# Fitting a nanobody to a plasmid stabilization protein

The surface in question is a helical patch on a plasmid stabilization protein from Niveispirillum, where small alanines and serines lie among larger hydrophobic and charged side chains. Our binder is a 117-residue nanobody.

Target sequence: MPIAMKVVWRPAALADLSRLISHIAMDNPSAAARLSRRLRQAAENLPIFPYKGRVGAIPDTRELVTVQPYIIVYKVVPDENSLDVLRVWHAAQSRQEVD

Starting nanobody: DVQLVESGGGVVQPGGSLRLSCVASGYISDLLVTGWYRQAPGKEREKVAHIELYGSTGYADSAKGRFTISRDESKNTVYLQMNSLRPEDTAAYYCRAINIENFRSYWGQGTLVTVSS

Predicted complex (target, then binder):
């Protein structure tokens, strides 16, 4: 098998995930745990089909929407053999409203 | 496990200020979020403020503009600076931390804040 792309969470994506999960965890820890696992696993599985996300609003990005209502914004970086997670958004709400 | 110890409570006149401290010890590298809650006599416990792993903060409406949460990582301490205190802020104040790996909550024993003329 070819060497799989490494999934890299850039600082902004880690901050997005932390904010989102922290807000949920304060009211419902088990829901936060389940969501955290689903988002991380969805991103870790992306190298199997790197372009399965829809074309993103940001140039040269893709959006994975399989963990509704959340959007994983990512970029394939061939020079680094990596798939970089750039942001995690709530499709219907701003990050501040999740706080 | 994580242990949380609150301090800094006391008696203060309306309009005064207090700074609460929450010192964390034990296995603290995995704390996702730390926050302050309060419970007045005969009322349910309510969130006051929180601070997340990457530094973002949030406040209850009753605390916005008057209270500031901050963290000193070198001392494993989270602070709640309470300004412009009112009699309705009288409560036991509790520190809570949530672990990122298992999402368990850890609570301190509380520190009493009394605001009276």
């Amino acid at each position: 098998m070819p060497i799989a792309m490494k999934v890299v969470w850039r600082p902004a994506a880690l901050a997005d995930l932390s904010r989102l999960i922290s807000h949920i965890a304060m009211d419902n820890p088990s829901a936060a745990a389940r969501l955290s696992r689903r988002l991380r696993q969805a991103a870790e599985n992306l190298p199997i089909f790197p372009y399965k996300g829809r074309v993103g609003a940001i140039p040269d990005t893709r959006e994975l929407v399989t963990v509704q209502p959340y959007i994983i914004v990512y970029k394939v970086v061939p020079d680094e053999n990596s798939l970089d997670v750039l942001r995690v958004w709530h499709a219907a709400q701003s990050r501040q409203e999740v706080d | 496990d994580v242990q949380l110890v609150e301090s800094g409570g006391g008696v203060v006149q309306p309009g005064g200020s207090l700074r609460l401290s929450c010192v964390a010890s034990g296995y603290i590298s995995d704390l996702l979020v730390t926050g302050w809650y309060r419970q007045a006599p005969g009322k349910e416990r309510e969130k006051v403020a929180h601070i997340e792993l990457y530094g973002s903060t949030g406040y209850a409406d009753s605390a916005k503009g008057r209270f500031t949460i901050s963290r000193d990582e070198s001392k494993n301490t989270v602070y709640l600076q309470m300004n412009s205190l009112r009699p309705e802020d009288t409560a036991a104040y509790y520190c809570r931390a949530i672990n990122i790996e298992n999402f368990r909550s850890y609570w301190g024993q509380g520190t009493l804040v009394t605001v009276s003329s």

The patch spans target residues L14 to S36. Numbering runs sequentially along each chain, not by an antibody scheme, and every mutation is in the binder, whose binding loops are CDR1, CDR2 and CDR3. All structures and binding outcomes here come from computation, and none has been measured. We compare each mutant with the current lead, initially the starting nanobody, which the model cannot place reliably on the target.

## Y54L

Y54 in CDR2, with no known contacts, trades its aromatic ring for leucine. What does that do to affinity?

It is predicted to reduce it. The mutant has no reliable placement either, so contacts cannot tell us why.

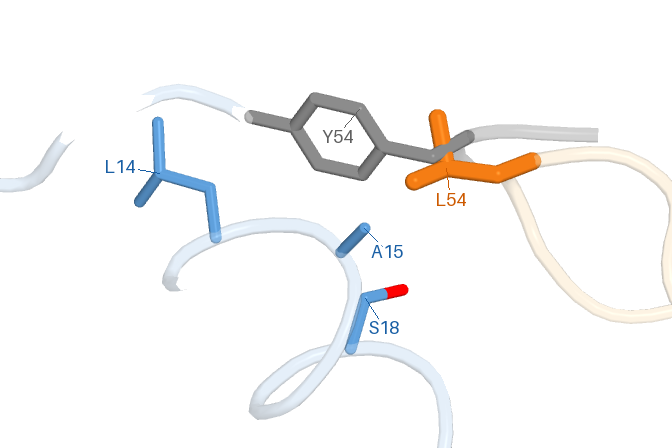
Y54L beside target L14, A15 and S18, with the old side chain in gray, the new one in orange and target residues in blue. Each close-up shows one of several predicted models, with close polar atoms joined by dashes; the discussion ignores those that don't recur across predictions.

## I98D

I98 in CDR3, whose partners are also unknown, becomes a charged aspartate. Is this a favourable change?

No, the prediction is unfavourable. Losing a hydrophobic side chain may matter, but with the binding geometry still uncertain, that is a guess.

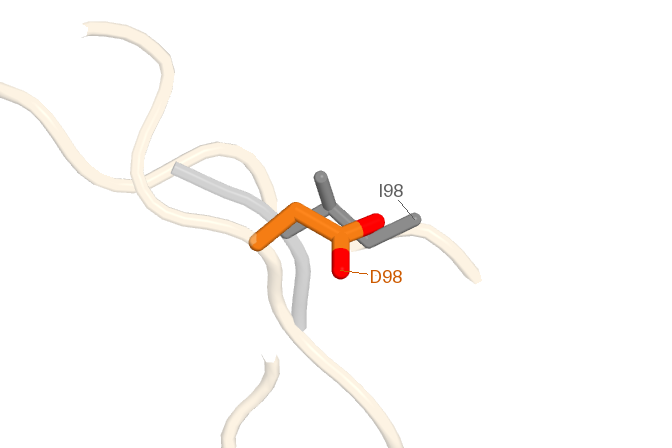
I98D, with no target residue near enough to be drawn.

## S56I + R96H + F103N

These mutations alter S56 in CDR2 and R96 and F103 in CDR3, none with established contacts. Gain, loss or neutral?

A predicted loss. The mutant finds no dependable position, and we cannot divide the blame among the three.

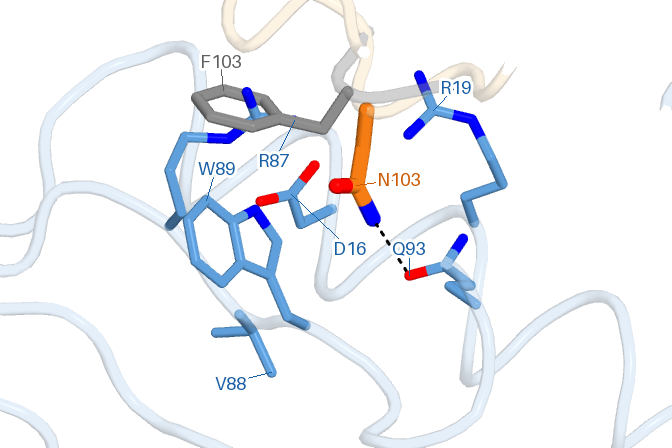
F103N with target residues including D16, R19, R87 and W89.

## L32F + H50I + E52Q

L32 in CDR1 grows, while in CDR2 H50 turns hydrophobic and E52 gives up its charge. Their original contacts are unresolved. How does this mutant compare with the current lead?

It probably underperforms, according to the model. Its placement remains doubtful, leaving no structural explanation.

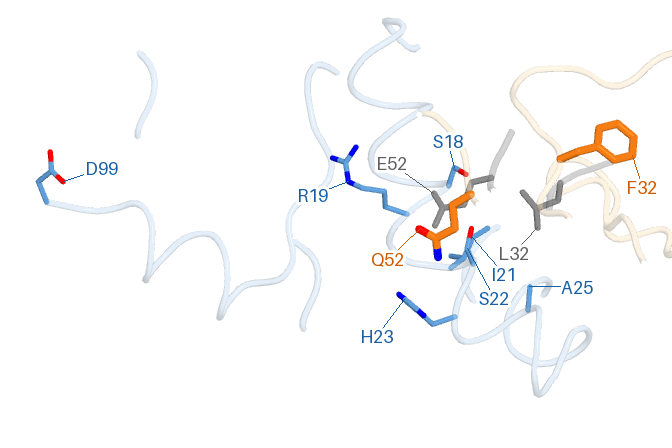
E52Q and L32F with target residues including S18, R19, I21 and S22.

## F103L

F103, still without an assigned partner, stays hydrophobic but sheds its ring. Does that improve or worsen binding?

It worsens predicted binding. The ring may be useful, although neither structure is trustworthy enough to show how.

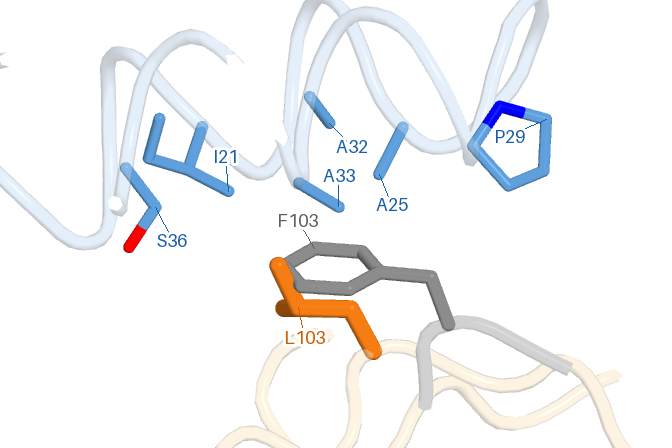
F103L among target I21, A25, P29, A32, A33 and S36.

## E52D

E52, its contacts likewise unknown, keeps its charge and shortens by one carbon. Is it correct to say that this mutant outperforms the current lead?

Yes, and by a large predicted margin. The nanobody now takes up a well-defined position, with D52 hydrogen bonding to target S18. The shorter side chain plausibly presents its carboxylate at a distance that lets the surrounding loops settle against the helix. E52D is carried forward.

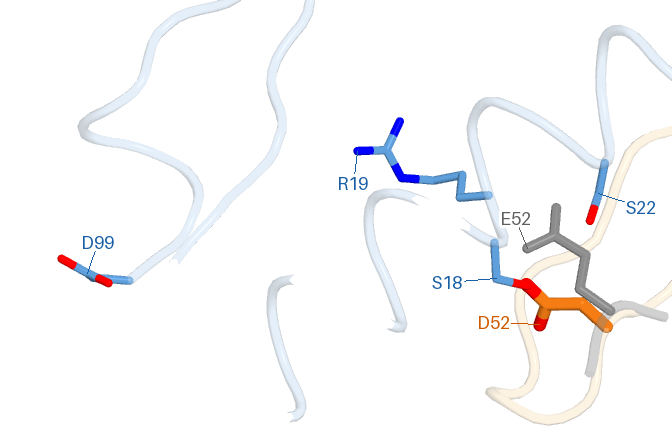
E52D with target S18, R19, S22 and D99.

## Y54E + I98D + I100F

In the current lead, Y54 rests on target L14, A15 and S18, I98 on target A25 and M26, and I100 on target S18 and I21. What do two acids and a phenylalanine here do to affinity?

They sharply reduce predicted affinity, and the model can no longer place the binder reliably. Putting charges against largely nonpolar surface is a likely cost, though I100F may also contribute.

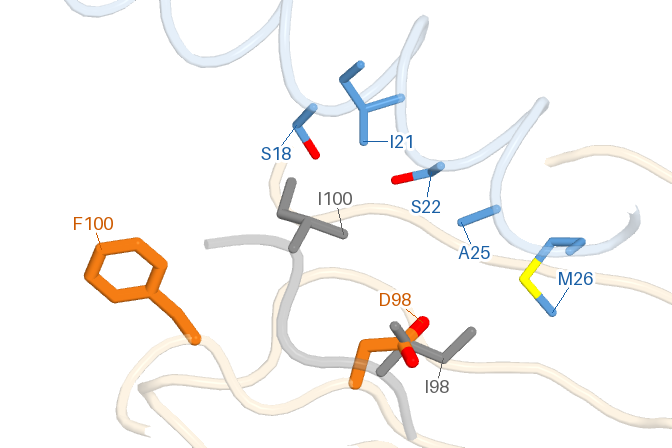
I100F and I98D with target S18, I21, S22, A25 and M26.

## L31F

L31 in CDR1 makes no lasting contact with the target. Would you label phenylalanine here a gain, a loss or neutral?

A predicted gain, so L31F joins E52D in the current lead. F31 makes no lasting contact either, but binder L32 now meets target S18 and binder V33 meets target M26, while binder I100 leaves target S18. The ring may act indirectly by adjusting how CDR1 sits.

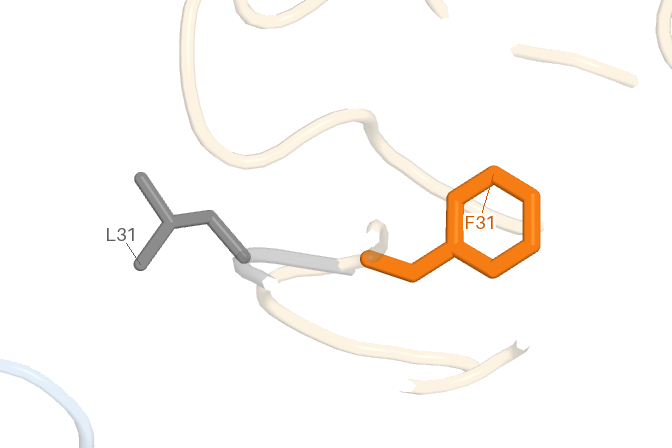
L31F, with no target residue close enough to appear.

## D52G

D52 hydrogen bonds to target S18 and to the backbone of target R19. How does a mutant with glycine here compare with the current lead?

It is predicted to underperform badly. Both bonds disappear, and G52 only grazes target S22. A new backbone hydrogen bond from binder L32 to target S22 apparently cannot compensate, which suggests that the aspartate is an anchor.

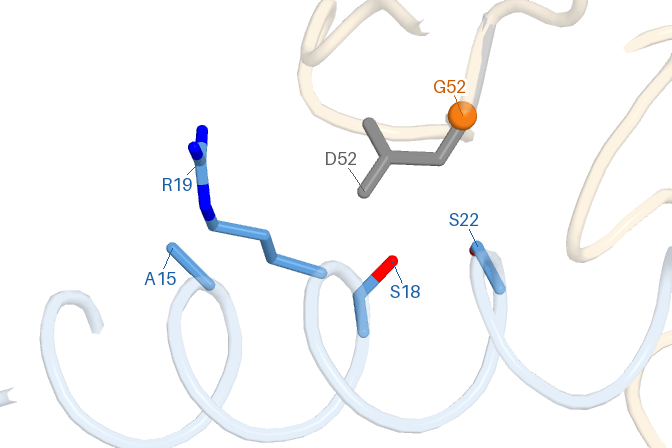
D52G with target A15, S18, R19 and S22.

## G58S

G58 in CDR2 has no consistent partner on the target. Does adding a small polar side chain improve or worsen binding?

Neither; the prediction looks neutral. S58 brushes target H23, probably too lightly to matter, and the current lead keeps its glycine.

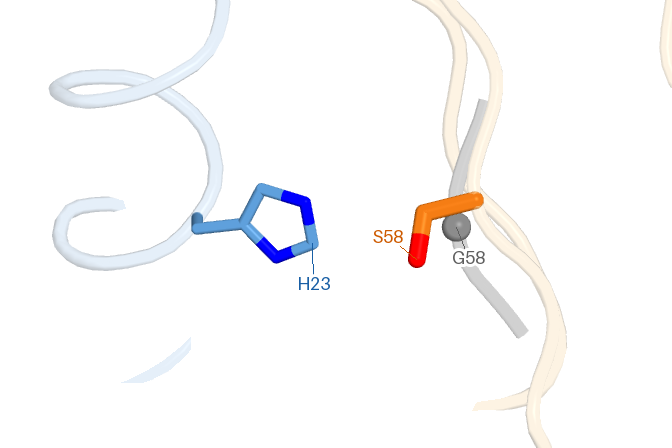
G58S beside target H23.

## V33Y

V33 in CDR1 sits against target S22 and M26. Is it fair to say that the mutant with tyrosine here outperforms the current lead?

No, it is predicted to fall far short, and its position on the target becomes uncertain. Valine probably fills a tight space against the helix that cannot accommodate a tyrosine ring.

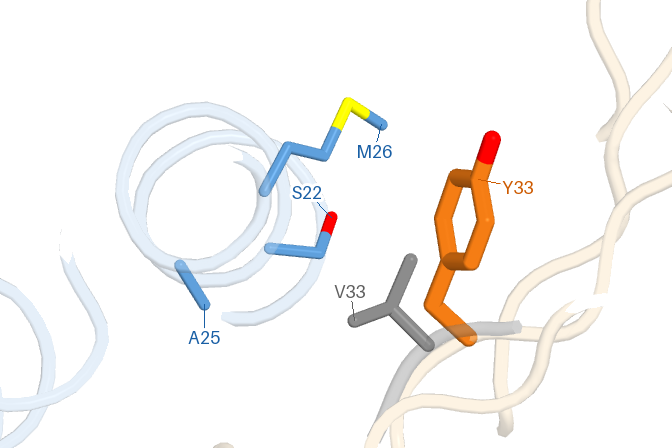
V33Y with target S22, A25 and M26.

## Y54V

Y54 covers target L14, A15 and S18. What does substituting a compact valine do to affinity?

It greatly reduces modelled affinity. V54 reaches only target A15, binder L32 loses target S18, and binder K47 loses its packing and salt bridge with target D27. Binder I98 and I100 pick up contacts, hinting that the nanobody shifts. Since leucine also fares worse at position 54, the tyrosine's broad ring seems to matter beyond simple hydrophobicity.

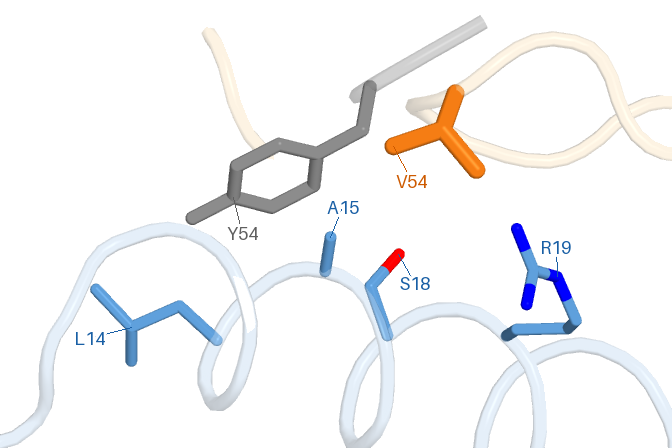
Y54V with target L14, A15, S18 and R19.

## D52S + S56R + I98L

D52 bonds to target S18 and the R19 backbone, S56 lies against target R19, and I98 touches target A25. Is replacing all three favourable?

No, it is computed to be strongly unfavourable, and no dependable binding geometry remains. Serine may fail to reproduce the aspartate's bonds, and binder R56 may repel target R19, but this mutant separates neither effect from that of I98L.

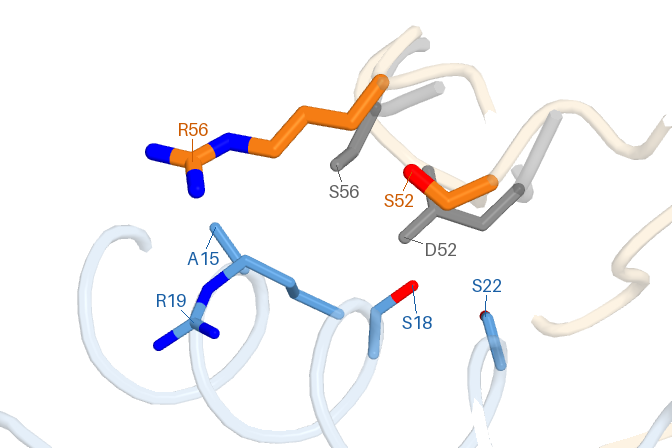
D52S and S56R with target A15, S18, R19 and S22.

## T34V + G58S + I100K

In the current lead, T34 in CDR1, G58 in CDR2 and I100 in CDR3 all lack persistent target contacts. Gain, loss or neutral?

A predicted gain, and all three mutations are carried forward. V34 and K100 still have no regular partner, and S58 just skims target H23, but binder F103 now reaches target S36. Because G58S alone is neutral, the benefit probably involves T34V, I100K or the combination, perhaps through a change in loop shape.

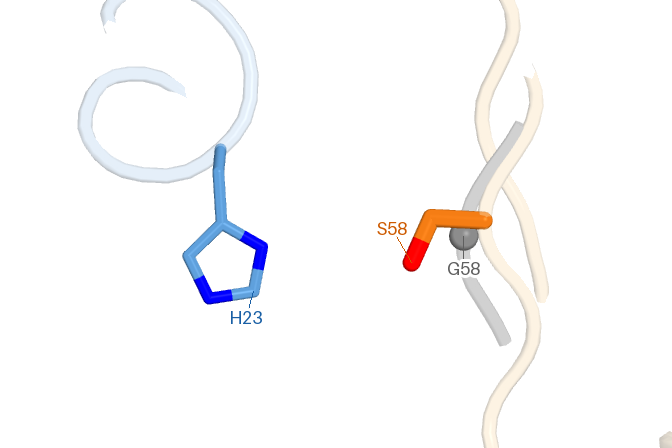
G58S, one of the three mutations, beside target H23.

## H50W

H50 in CDR2 nestles against target H23 and M26. How does a mutant with the larger tryptophan compare with the current lead?

The model suggests that it roughly matches it. W50 touches the same two residues, so either ring seems adequate and the extra bulk brings no evident benefit. H50 stays.

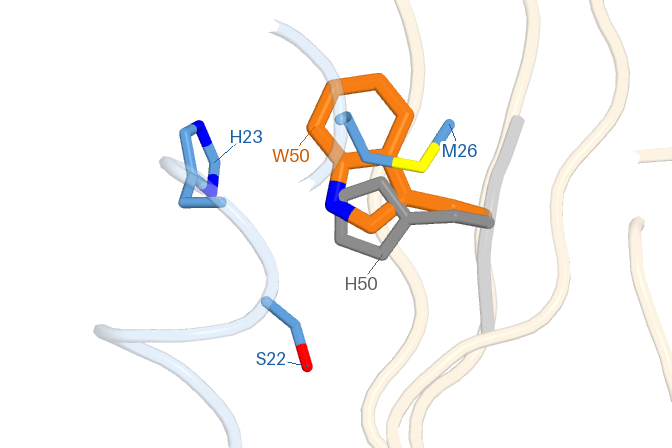
H50W with target S22, H23 and M26.

## G35L + D52N + F103W

G35 in CDR1 scarcely reaches target M26, D52 makes its two hydrogen bonds, and F103 lies on target I21, A32, A33 and S36. Do these replacements improve or worsen binding?

They worsen predicted binding severely. L35 and binder R96 now press on target M26, and W103 adds target A25. However, N52 keeps only the bond to target S18, and binder V33 and Y37 lose their hold on target M26, including Y37's hydrogen bond to its backbone. Leucine may displace better partners, and asparagine may be a poorer anchor, but the individual effects are not isolated.

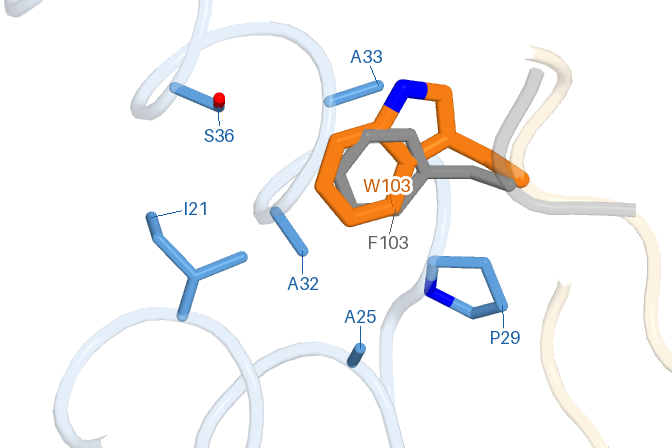
F103W among target I21, A25, P29, A32, A33 and S36.

## What this target wants

The best design overall is L31F + T34V + E52D + G58S + I100K. It is predicted to bind far better than the starting nanobody, with a confidently modelled interface.

Final nanobody: DVQLVESGGGVVQPGGSLRLSCVASGYISDFLVVGWYRQAPGKEREKVAHIDLYGSTSYADSAKGRFTISRDESKNTVYLQMNSLRPEDTAAYYCRAINKENFRSYWGQGTLVTVSS

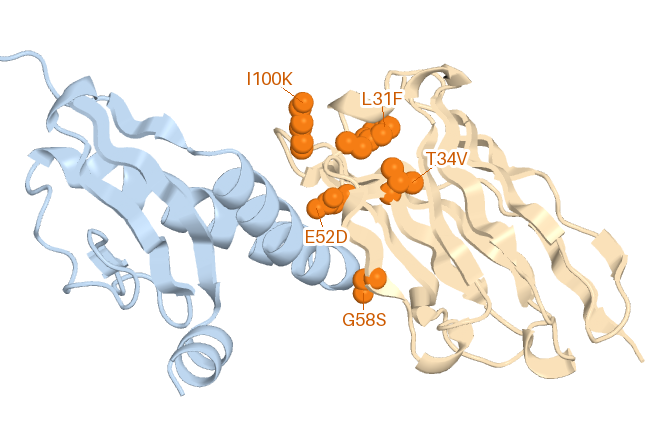
The whole final complex, with the target in pale blue, the binder in pale orange and side chains that differ from the start as orange spheres.

At one end of the patch, the predictions favour a short acid at binder position 52, where aspartate bonds to target S18 and the R19 backbone. They also favour a broad aromatic at 54, covering target L14, A15 and S18. Nearby, the binder's small S56 rests on target R19, and its L32 on target S18 and I21.

Further along, target M26 is the hub. The binder surrounds it with a compact V33, a ring at 50 (histidine or tryptophan), and framework residues Y37 and K47. Binder Y37 and R96 hydrogen bond to its backbone, while K47 forms a salt bridge with target D27. In CDR3, the predictions favour a hydrophobic I98 against target A25 and an aromatic F103 across target I21, A32, A33 and S36.

Positions with no direct contact, such as binder 31, are also worth exploring. The designs that fare best in the model avoid replacing D52, shrinking the rings at 54 or 103, putting acids at 54 or 98, or crowding target M26 with bulk at 33 and possibly 35.